# Reshaping a minibinder against RecX

The target is RecX from the Pseudomonadaceae, a regulator of the recombination protein RecA. The site is largely helical and rich in arginines, with a nonpolar patch of methionine, leucine and alanine and a cluster of aromatic side chains.

Target sequence: MSAVLDTPVAIRRTAMDLLARREHGRVELTRKLRQRGASDELIEPELDRLAEEGLLSEARYLESFIRYRSGSGYGPARIREELGQRGLARADIEQALRESEVDWAERMRDVWQRKFAGQRPQDRAAVPSRPDFSLTGASPWI

Starting binder, 74 residues: SEEEAYIIIKAVNKFRSQYPYLKDPEKKEKIKKSIKSFLKEAGLSDEKVEELADKIIDLIEEGQEEEYGGNYDD

The predicted pose of the binder on its target:
């Protein structure tokens, strides 16, 4: 049985404890506070205040998420989809992807090489010299 | 206190990127000293600096597990 968060002070402190553990998007943080019994009427002003203070930052969350997912082998199309599902605005997602230092072309070549690592070039005569991304349906640029 | 919570969040945000190095005990101690210096510069007493430095390392380690969990895939 969760305690009910029915005061601004309790909501703010709970939100700060969550943010101390890791970055959050606003939608996710709102959901966690609701699960602990807070009402939207009390949540929204406190999250606005935390955002104004820089303790809640969707920009930092986006950067952190992209870094971890790209390091786990996810491409930008999958990352874009997952961040959208987490309630991040498309414009913010696209800006964070542009600002990331991830070399997506290099990441795609690494994935390609691993898929064909057991094949010699002579044995790959029927394999295209470069991938046709339109046939895979996975274009990181769309 | 709220002031302490604020300083903790600032410290975690500053040092979170060093998570991979926390697995090496020598590097973990070096990072812990850097965290203590940050806390001292924020004006905390020596007792609080010692207490919170351990807490901050624990928070970084726990938060990294959440980032790598499968919750984002569900």
């Amino acid at each position: 049985m969760s305690a009910v968060l029915d005061t601004p002070v309790a909501i703010r402190r709970t939100a700060m404890d969550l943010l101390a553990r890791r970055e959050h998007g606003r939608v996710e943080l709102t959901r966690k506070l609701r699960q602990r019994g807070a009402s939207d009427e009390l949540i929204e002003p406190e999250l606005d205040r935390l955002a104004e203070e820089g303790l809640l930052s969707e920009a930092r969350y986006l950067e952190s998420f992209i870094r971890y997912r790209s390091g786990s082998g996810y491409g930008p199309a999958r990352i874009r989809e997952e961040l959208g599902q987490r309630g991040l605005a498309r414009a913010d997602i696209e800006q964070a992807l542009r600002e990331s230092e991830v070399d997506w072309a290099e990441r795609m070549r690494d994935v390609w090489q691993r898929k064909f690592a057991g094949q010699r070039p002579q044995d790959r005569a029927a394999v295209p010299s470069r991938p046709d991304f339109s046939l895979t349906g996975a274009s990181p640029w769309i | 206190s709220e002031e302490e919570a604020y300083i903790i969040i600032k410290a975690v945000n500053k040092f979170r990127s060093q998570y991979p190095y926390l697995k090496d005990p020598e590097k973990k101690e070096k990072i812990k000293k850097s965290i203590k210096s940050f806390l001292k510069e924020a004006g905390l007493s020596d007792e609080k600096v010692e207490e919170l430095a351990d807490k901050i390392i624990d928070l970084i380690e726990e938060g990294q597990e959440e980032e790598y969990g499968g919750n984002y895939d569900d």

Every structure and binding effect described here is predicted by computation, not measured. Each round mutates the running best, initially the starting binder, and is compared with it.

## 1. Glu66Thr

Binder Glu66, in helix 3, forms salt bridges with target Arg21 and Arg22. Threonine is predicted to leave binding about the same and is not kept. It only grazes these arginines, so the bridges appear dispensable, although new hydrogen bonds elsewhere may compensate.

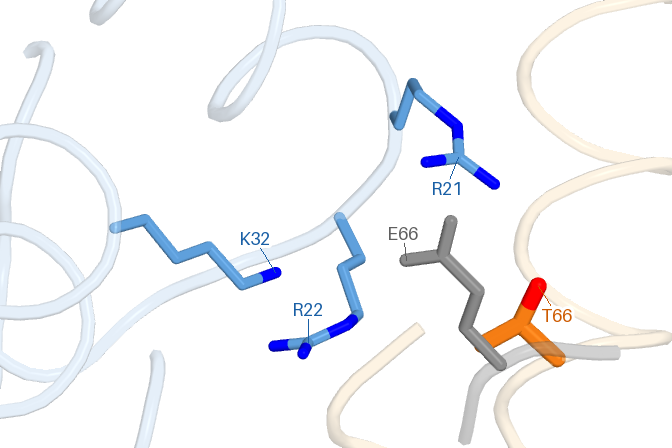
Glu66Thr near target Arg21, Arg22 and Lys32, with the old side chain gray, the new one orange and target residues blue. Dashes in these pictures mark polar contacts in a single prediction; the text goes by what most predictions agree on, which may be fewer bonds.

## 2. Ala5Phe + Glu66Trp

Binder Ala5, in helix 1, lies just within reach of target Arg13 and Met16, while Glu66 pairs with Arg21 and Arg22. The double mutant is expected to be a much weaker binder. It has no reliable pose, and either large ring could be crowding the interface.

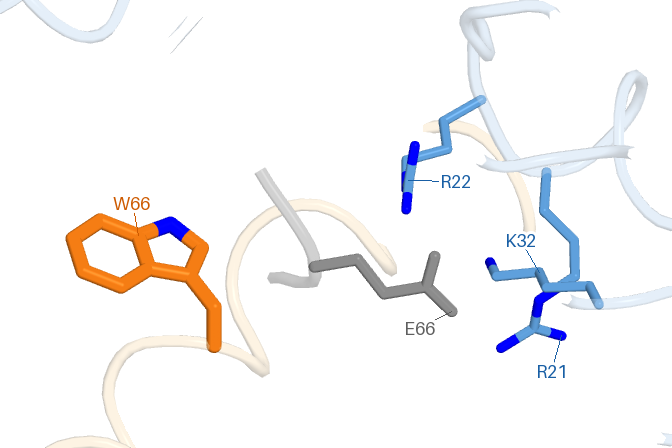
Glu66Trp laid onto the earlier pose, with target Arg21, Arg22 and Lys32.

## 3. Tyr6His + Gly63Ser

Binder Tyr6 rests against target Leu55, and Gly63 in helix 3 skims target Arg21. The pair is predicted to diminish binding sharply, leaving no trustworthy placement. Histidine may cover the leucine poorly, or serine may intrude where glycine fits; the effects cannot be separated.

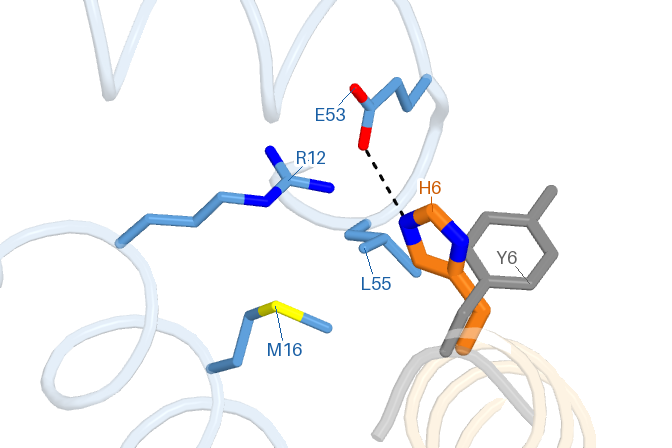
Tyr6His with target Arg12, Met16, Glu53 and Leu55.

## 4. Glu62Gln + Tyr72Phe

Binder Glu62, in helix 3, forms a salt bridge with target Arg21. Binder Tyr72, in the terminal loop, hydrogen-bonds to target Arg22, Tyr61 and Arg86 and also lies against Phe65 and Arg69. Predicted binding hardly changes, and the running best stands. Gln62 makes no lasting contact, while Phe72 meets target Phe65 and Tyr68 and has a backbone hydrogen bond with Arg22. Neither the lost charge nor the hydroxyl seems essential in this combination.

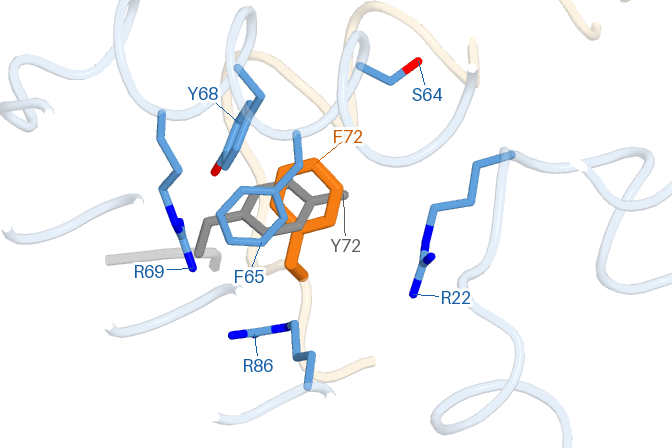
Tyr72Phe, with the old binder laid onto the new pose, among target Arg22, Phe65, Tyr68 and Arg86.

## 5. Glu2Lys

Binder Glu2, at the start of helix 1, forms a salt bridge with target Arg12 and leans on Met16. Reversing its charge is expected to hurt, and the variant is dropped. No dependable pose emerges, plausibly because repulsion replaces attraction to the arginine.

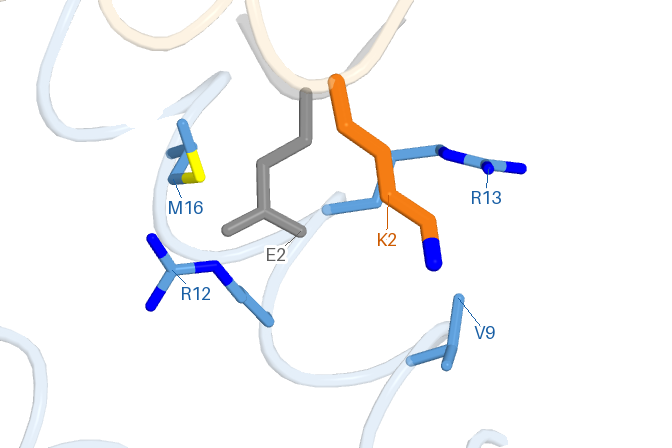
Glu2Lys beside target Arg12, Arg13 and Met16.

## 6. Asn13Lys + Gln64Phe

Binder Asn13, in helix 1, brushes target Glu23 and Arg60; Gln64, in helix 3, lies against target Tyr68 and hydrogen-bonds to it. The variant is expected to bind about as well and is not retained. Lys13 gains a salt bridge with target Glu23 and touches Leu55, but sits near the like charge of Arg60. Phe64 finds no steady partner. Gains and losses may cancel.

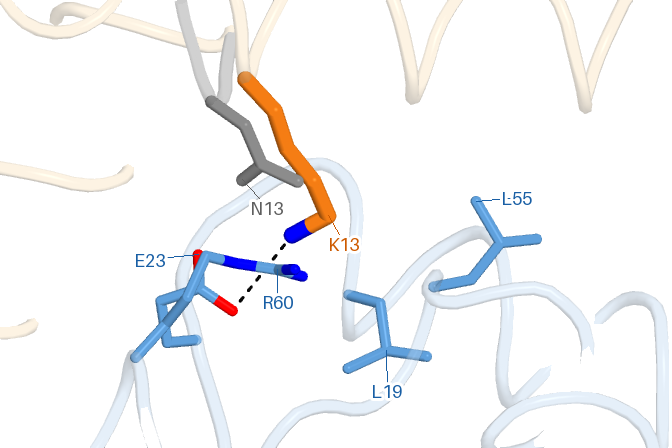
Asn13Lys with target Leu19, Glu23, Leu55 and Arg60.

## 7. Leu59Val

Binder Leu59, in helix 3, packs against target Arg21. Valine is predicted to diminish binding greatly, and the complex cannot be placed with confidence. Shorter and less favorable in helices, valine may lose the contact or unsettle the binder's fold.

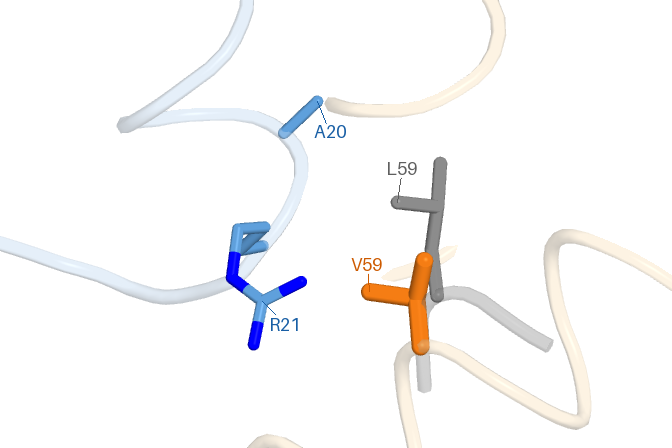
Leu59Val next to target Ala20 and Arg21.

## 8. Tyr72Trp

Binder Tyr72 sits among target Arg22, Tyr61, Phe65, Arg69 and Arg86. Tryptophan is predicted to boost binding greatly, and this variant becomes the running best. The pose shifts, and Trp72 lies against target Ile142. Binder Glu67 gives up its packing with target Tyr68, forming salt bridges with Arg22 and Arg86 and a hydrogen bond with Tyr61. The benefit probably comes from this rearrangement, which puts a carboxylate among the tyrosine's former partners.

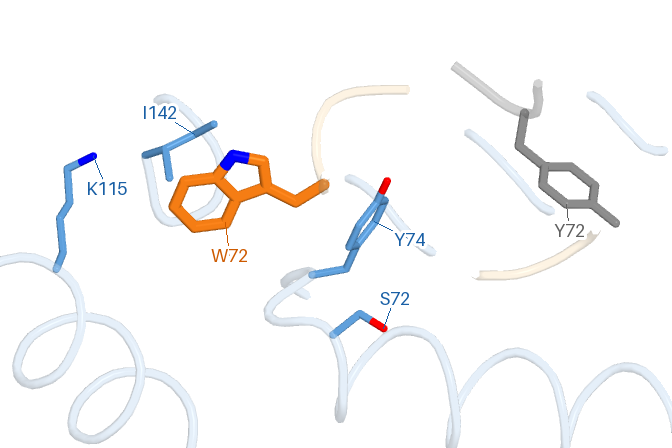
Tyr72Trp, with the old binder laid onto the new pose, near target Ser72, Tyr74, Lys115 and Ile142.

## 9. Tyr68Phe

Binder Tyr68, in helix 3, now nestles against target Phe65, Tyr68 and Arg69. Removing its hydroxyl is expected to give a weaker binder, so tyrosine stays. Phenylalanine keeps all the same partners, and the contacts do not explain the loss.

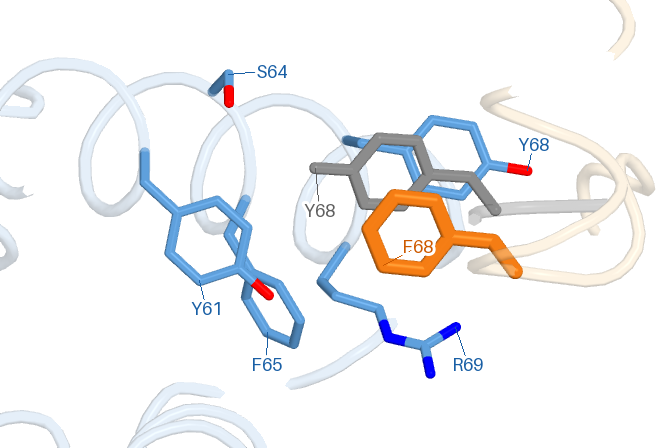
Binder Tyr68Phe among target Tyr61, Phe65, Tyr68 and Arg69.

## 10. Glu66Tyr + Tyr68Phe

Binder Glu66 pairs with target Arg21, and binder Tyr68 touches target Phe65, Tyr68 and Arg69. Together the mutations are expected to hurt badly. In a shifted pose, Tyr66 meets target Arg22, Phe68 retains only target Tyr68, and binder Glu67 loses its bonds to Arg22 and Tyr61. Because Tyr68Phe alone costs less, the ring at 66 probably adds to the damage.

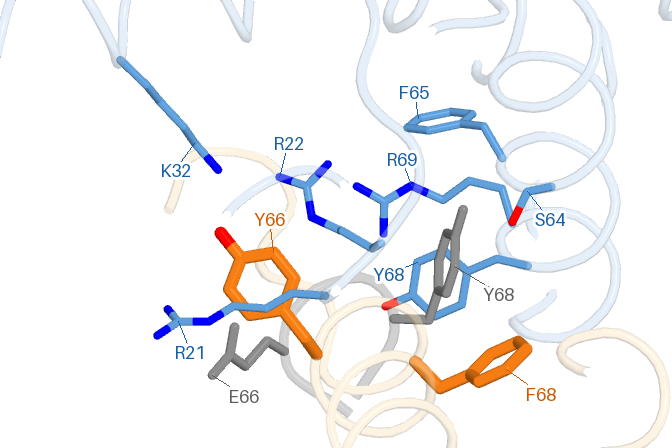
Binder Glu66Tyr + Tyr68Phe with target Arg21, Arg22, Phe65, Tyr68 and Arg69.

## 11. Glu2Lys

The charge reversal returns on the Trp72 background, where binder Glu2 still contacts target Arg12 and Met16. This time it is predicted to diminish binding severely. Again there is no credible pose, consistent with a need for negative charge opposite Arg12.

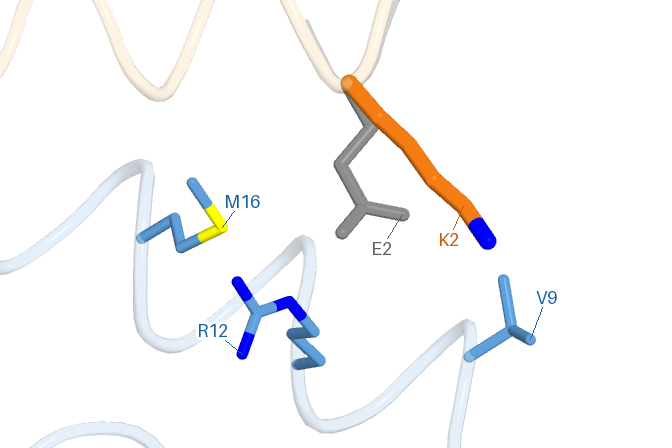
Glu2Lys with target Val9, Arg12 and Met16.

## 12. Ile9Ala

Binder Ile9, in helix 1, covers target Met16, Leu19, Ala20 and Leu55. Alanine is expected to help and joins Trp72 in the running best. Ala9 touches only Leu55, and binder Glu2 loses some packing, but binder Ala5, Tyr6 and Val12 now reach target Arg13, Met16 and Ala20, respectively. Isoleucine may be slightly too bulky for the helix to settle closely.

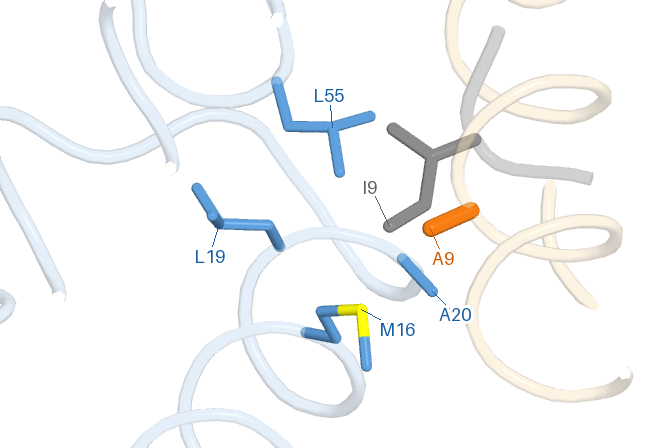
Ile9Ala facing target Met16, Leu19, Ala20 and Leu55.

## 13. Ala5Met

Binder Ala5 now sits against target Arg13. With methionine, the design is expected to be a far weaker binder. No convincing pose is found, suggesting too little room for a long side chain, which would also fit round 2.

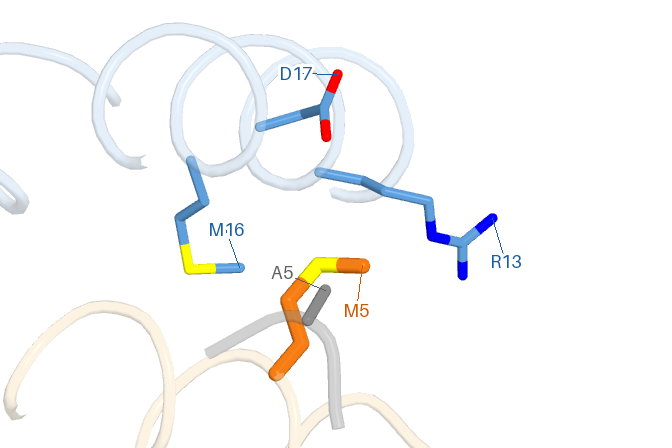
Ala5Met near target Arg13, Met16 and Asp17.

## 14. Leu59Lys

Binder Leu59 now only skirts target Ala20 and Arg21. Lysine is expected to hurt greatly, leaving the placement uncertain. Repulsion from Arg21 may contribute, but the similar result with valine suggests that leucine's shape matters, perhaps in supporting the binder's fold.

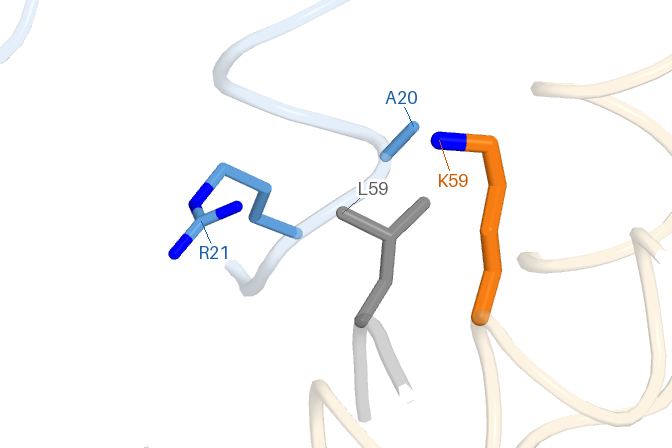
Leu59Lys beside target Ala20 and Arg21.

## 15. Ala9Gly + Glu67Asn

Binder Ala9 touches target Leu55. Binder Glu67 bridges target Arg22 and Arg86, hydrogen-bonds to Tyr61 and has a backbone hydrogen bond with Arg69. The combination is predicted to diminish binding steeply, with no reliable complex. Glycine could loosen helix 1, and asparagine cannot form salt bridges; either might be responsible.

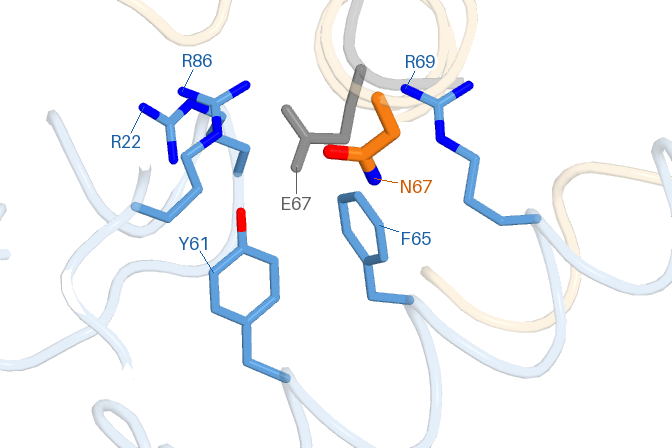
Glu67Asn laid onto the earlier pose, with target Arg22, Tyr61, Arg69 and Arg86.

## 16. Glu67Leu

Here binder Glu67, the partner of target Arg22, Tyr61 and Arg86, changes alone. A much weaker binder is expected. Leu67 lies against target Tyr68 instead, and binder Tyr68 loses target Phe65. Nonpolar contact apparently cannot replace the carboxylate's network.

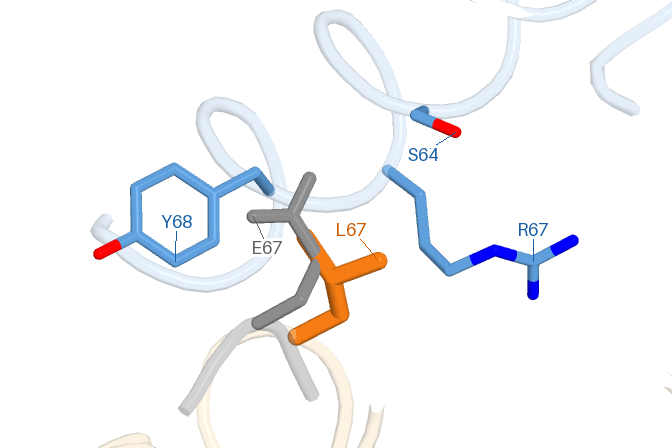
Glu67Leu, with the old binder laid onto the new pose, near target Ser64, Arg67 and Tyr68.

## 17. Ala9Val + Lys10Arg

Binder Ala9 and its neighbor Lys10 both touch target Leu55, and Lys10 also hydrogen-bonds to the backbone of target Glu53. The pair is predicted to boost binding and is carried forward. Val9 reaches target Met16, Ala20 and Leu55, whereas Arg10 merely grazes Leu55. Binder Asn71 gains a backbone hydrogen bond with target Tyr74. Valine may fill the patch without isoleucine's excess bulk, although neither mutation is tested alone.

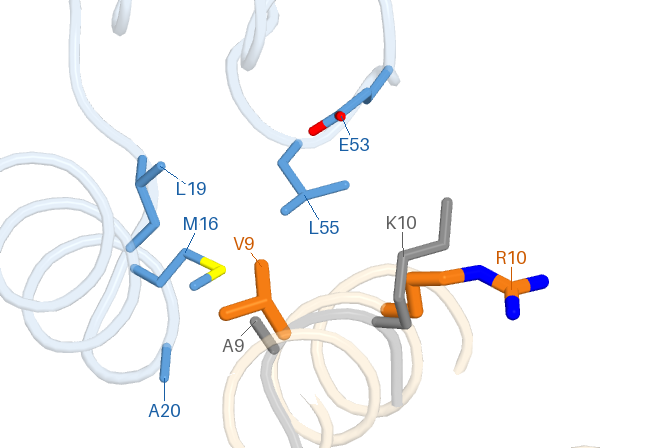
Ala9Val + Lys10Arg with target Met16, Leu19, Ala20, Glu53 and Leu55.

## What RecX asks of a binder

The best design overall differs from the start by Ile9Val + Lys10Arg + Tyr72Trp. It has a confidently modelled interface and is expected to be a much stronger binder.

Final sequence: SEEEAYIIVRAVNKFRSQYPYLKDPEKKEKIKKSIKSFLKEAGLSDEKVEELADKIIDLIEEGQEEEYGGNWDD

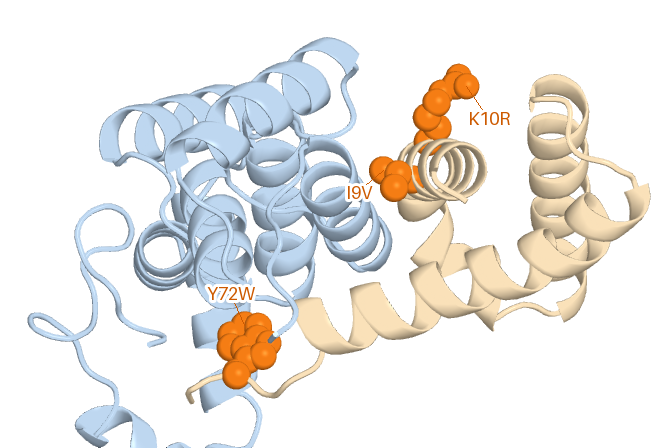
The final complex, with the target pale blue, the binder pale orange and side chains that differ from the start as orange spheres.

Along binder helix 1, the predictions favor glutamate at 2 opposite target Arg12, a small residue at 5, and a compact nonpolar side chain at 9 against target Met16, Ala20 and Leu55. Binder Tyr6 and Val12 extend this packing.

In helix 3, they favor leucine at 59, glutamate at 67 to engage target Arg22, Tyr61 and Arg86, and tyrosine at 68 against target Phe65, Tyr68 and Arg69. Tryptophan at 72, which finishes against target Ser72, seems to promote this arrangement. Binder Glu62 and Glu66 both pair with target Arg21, but appear more replaceable, at least in the starting pose.

The predictions argue against positive charge at binder position 2, bulk at 5, valine or lysine at 59, loss of the carboxylate at 67 or the hydroxyl at 68, and probably large rings at 66.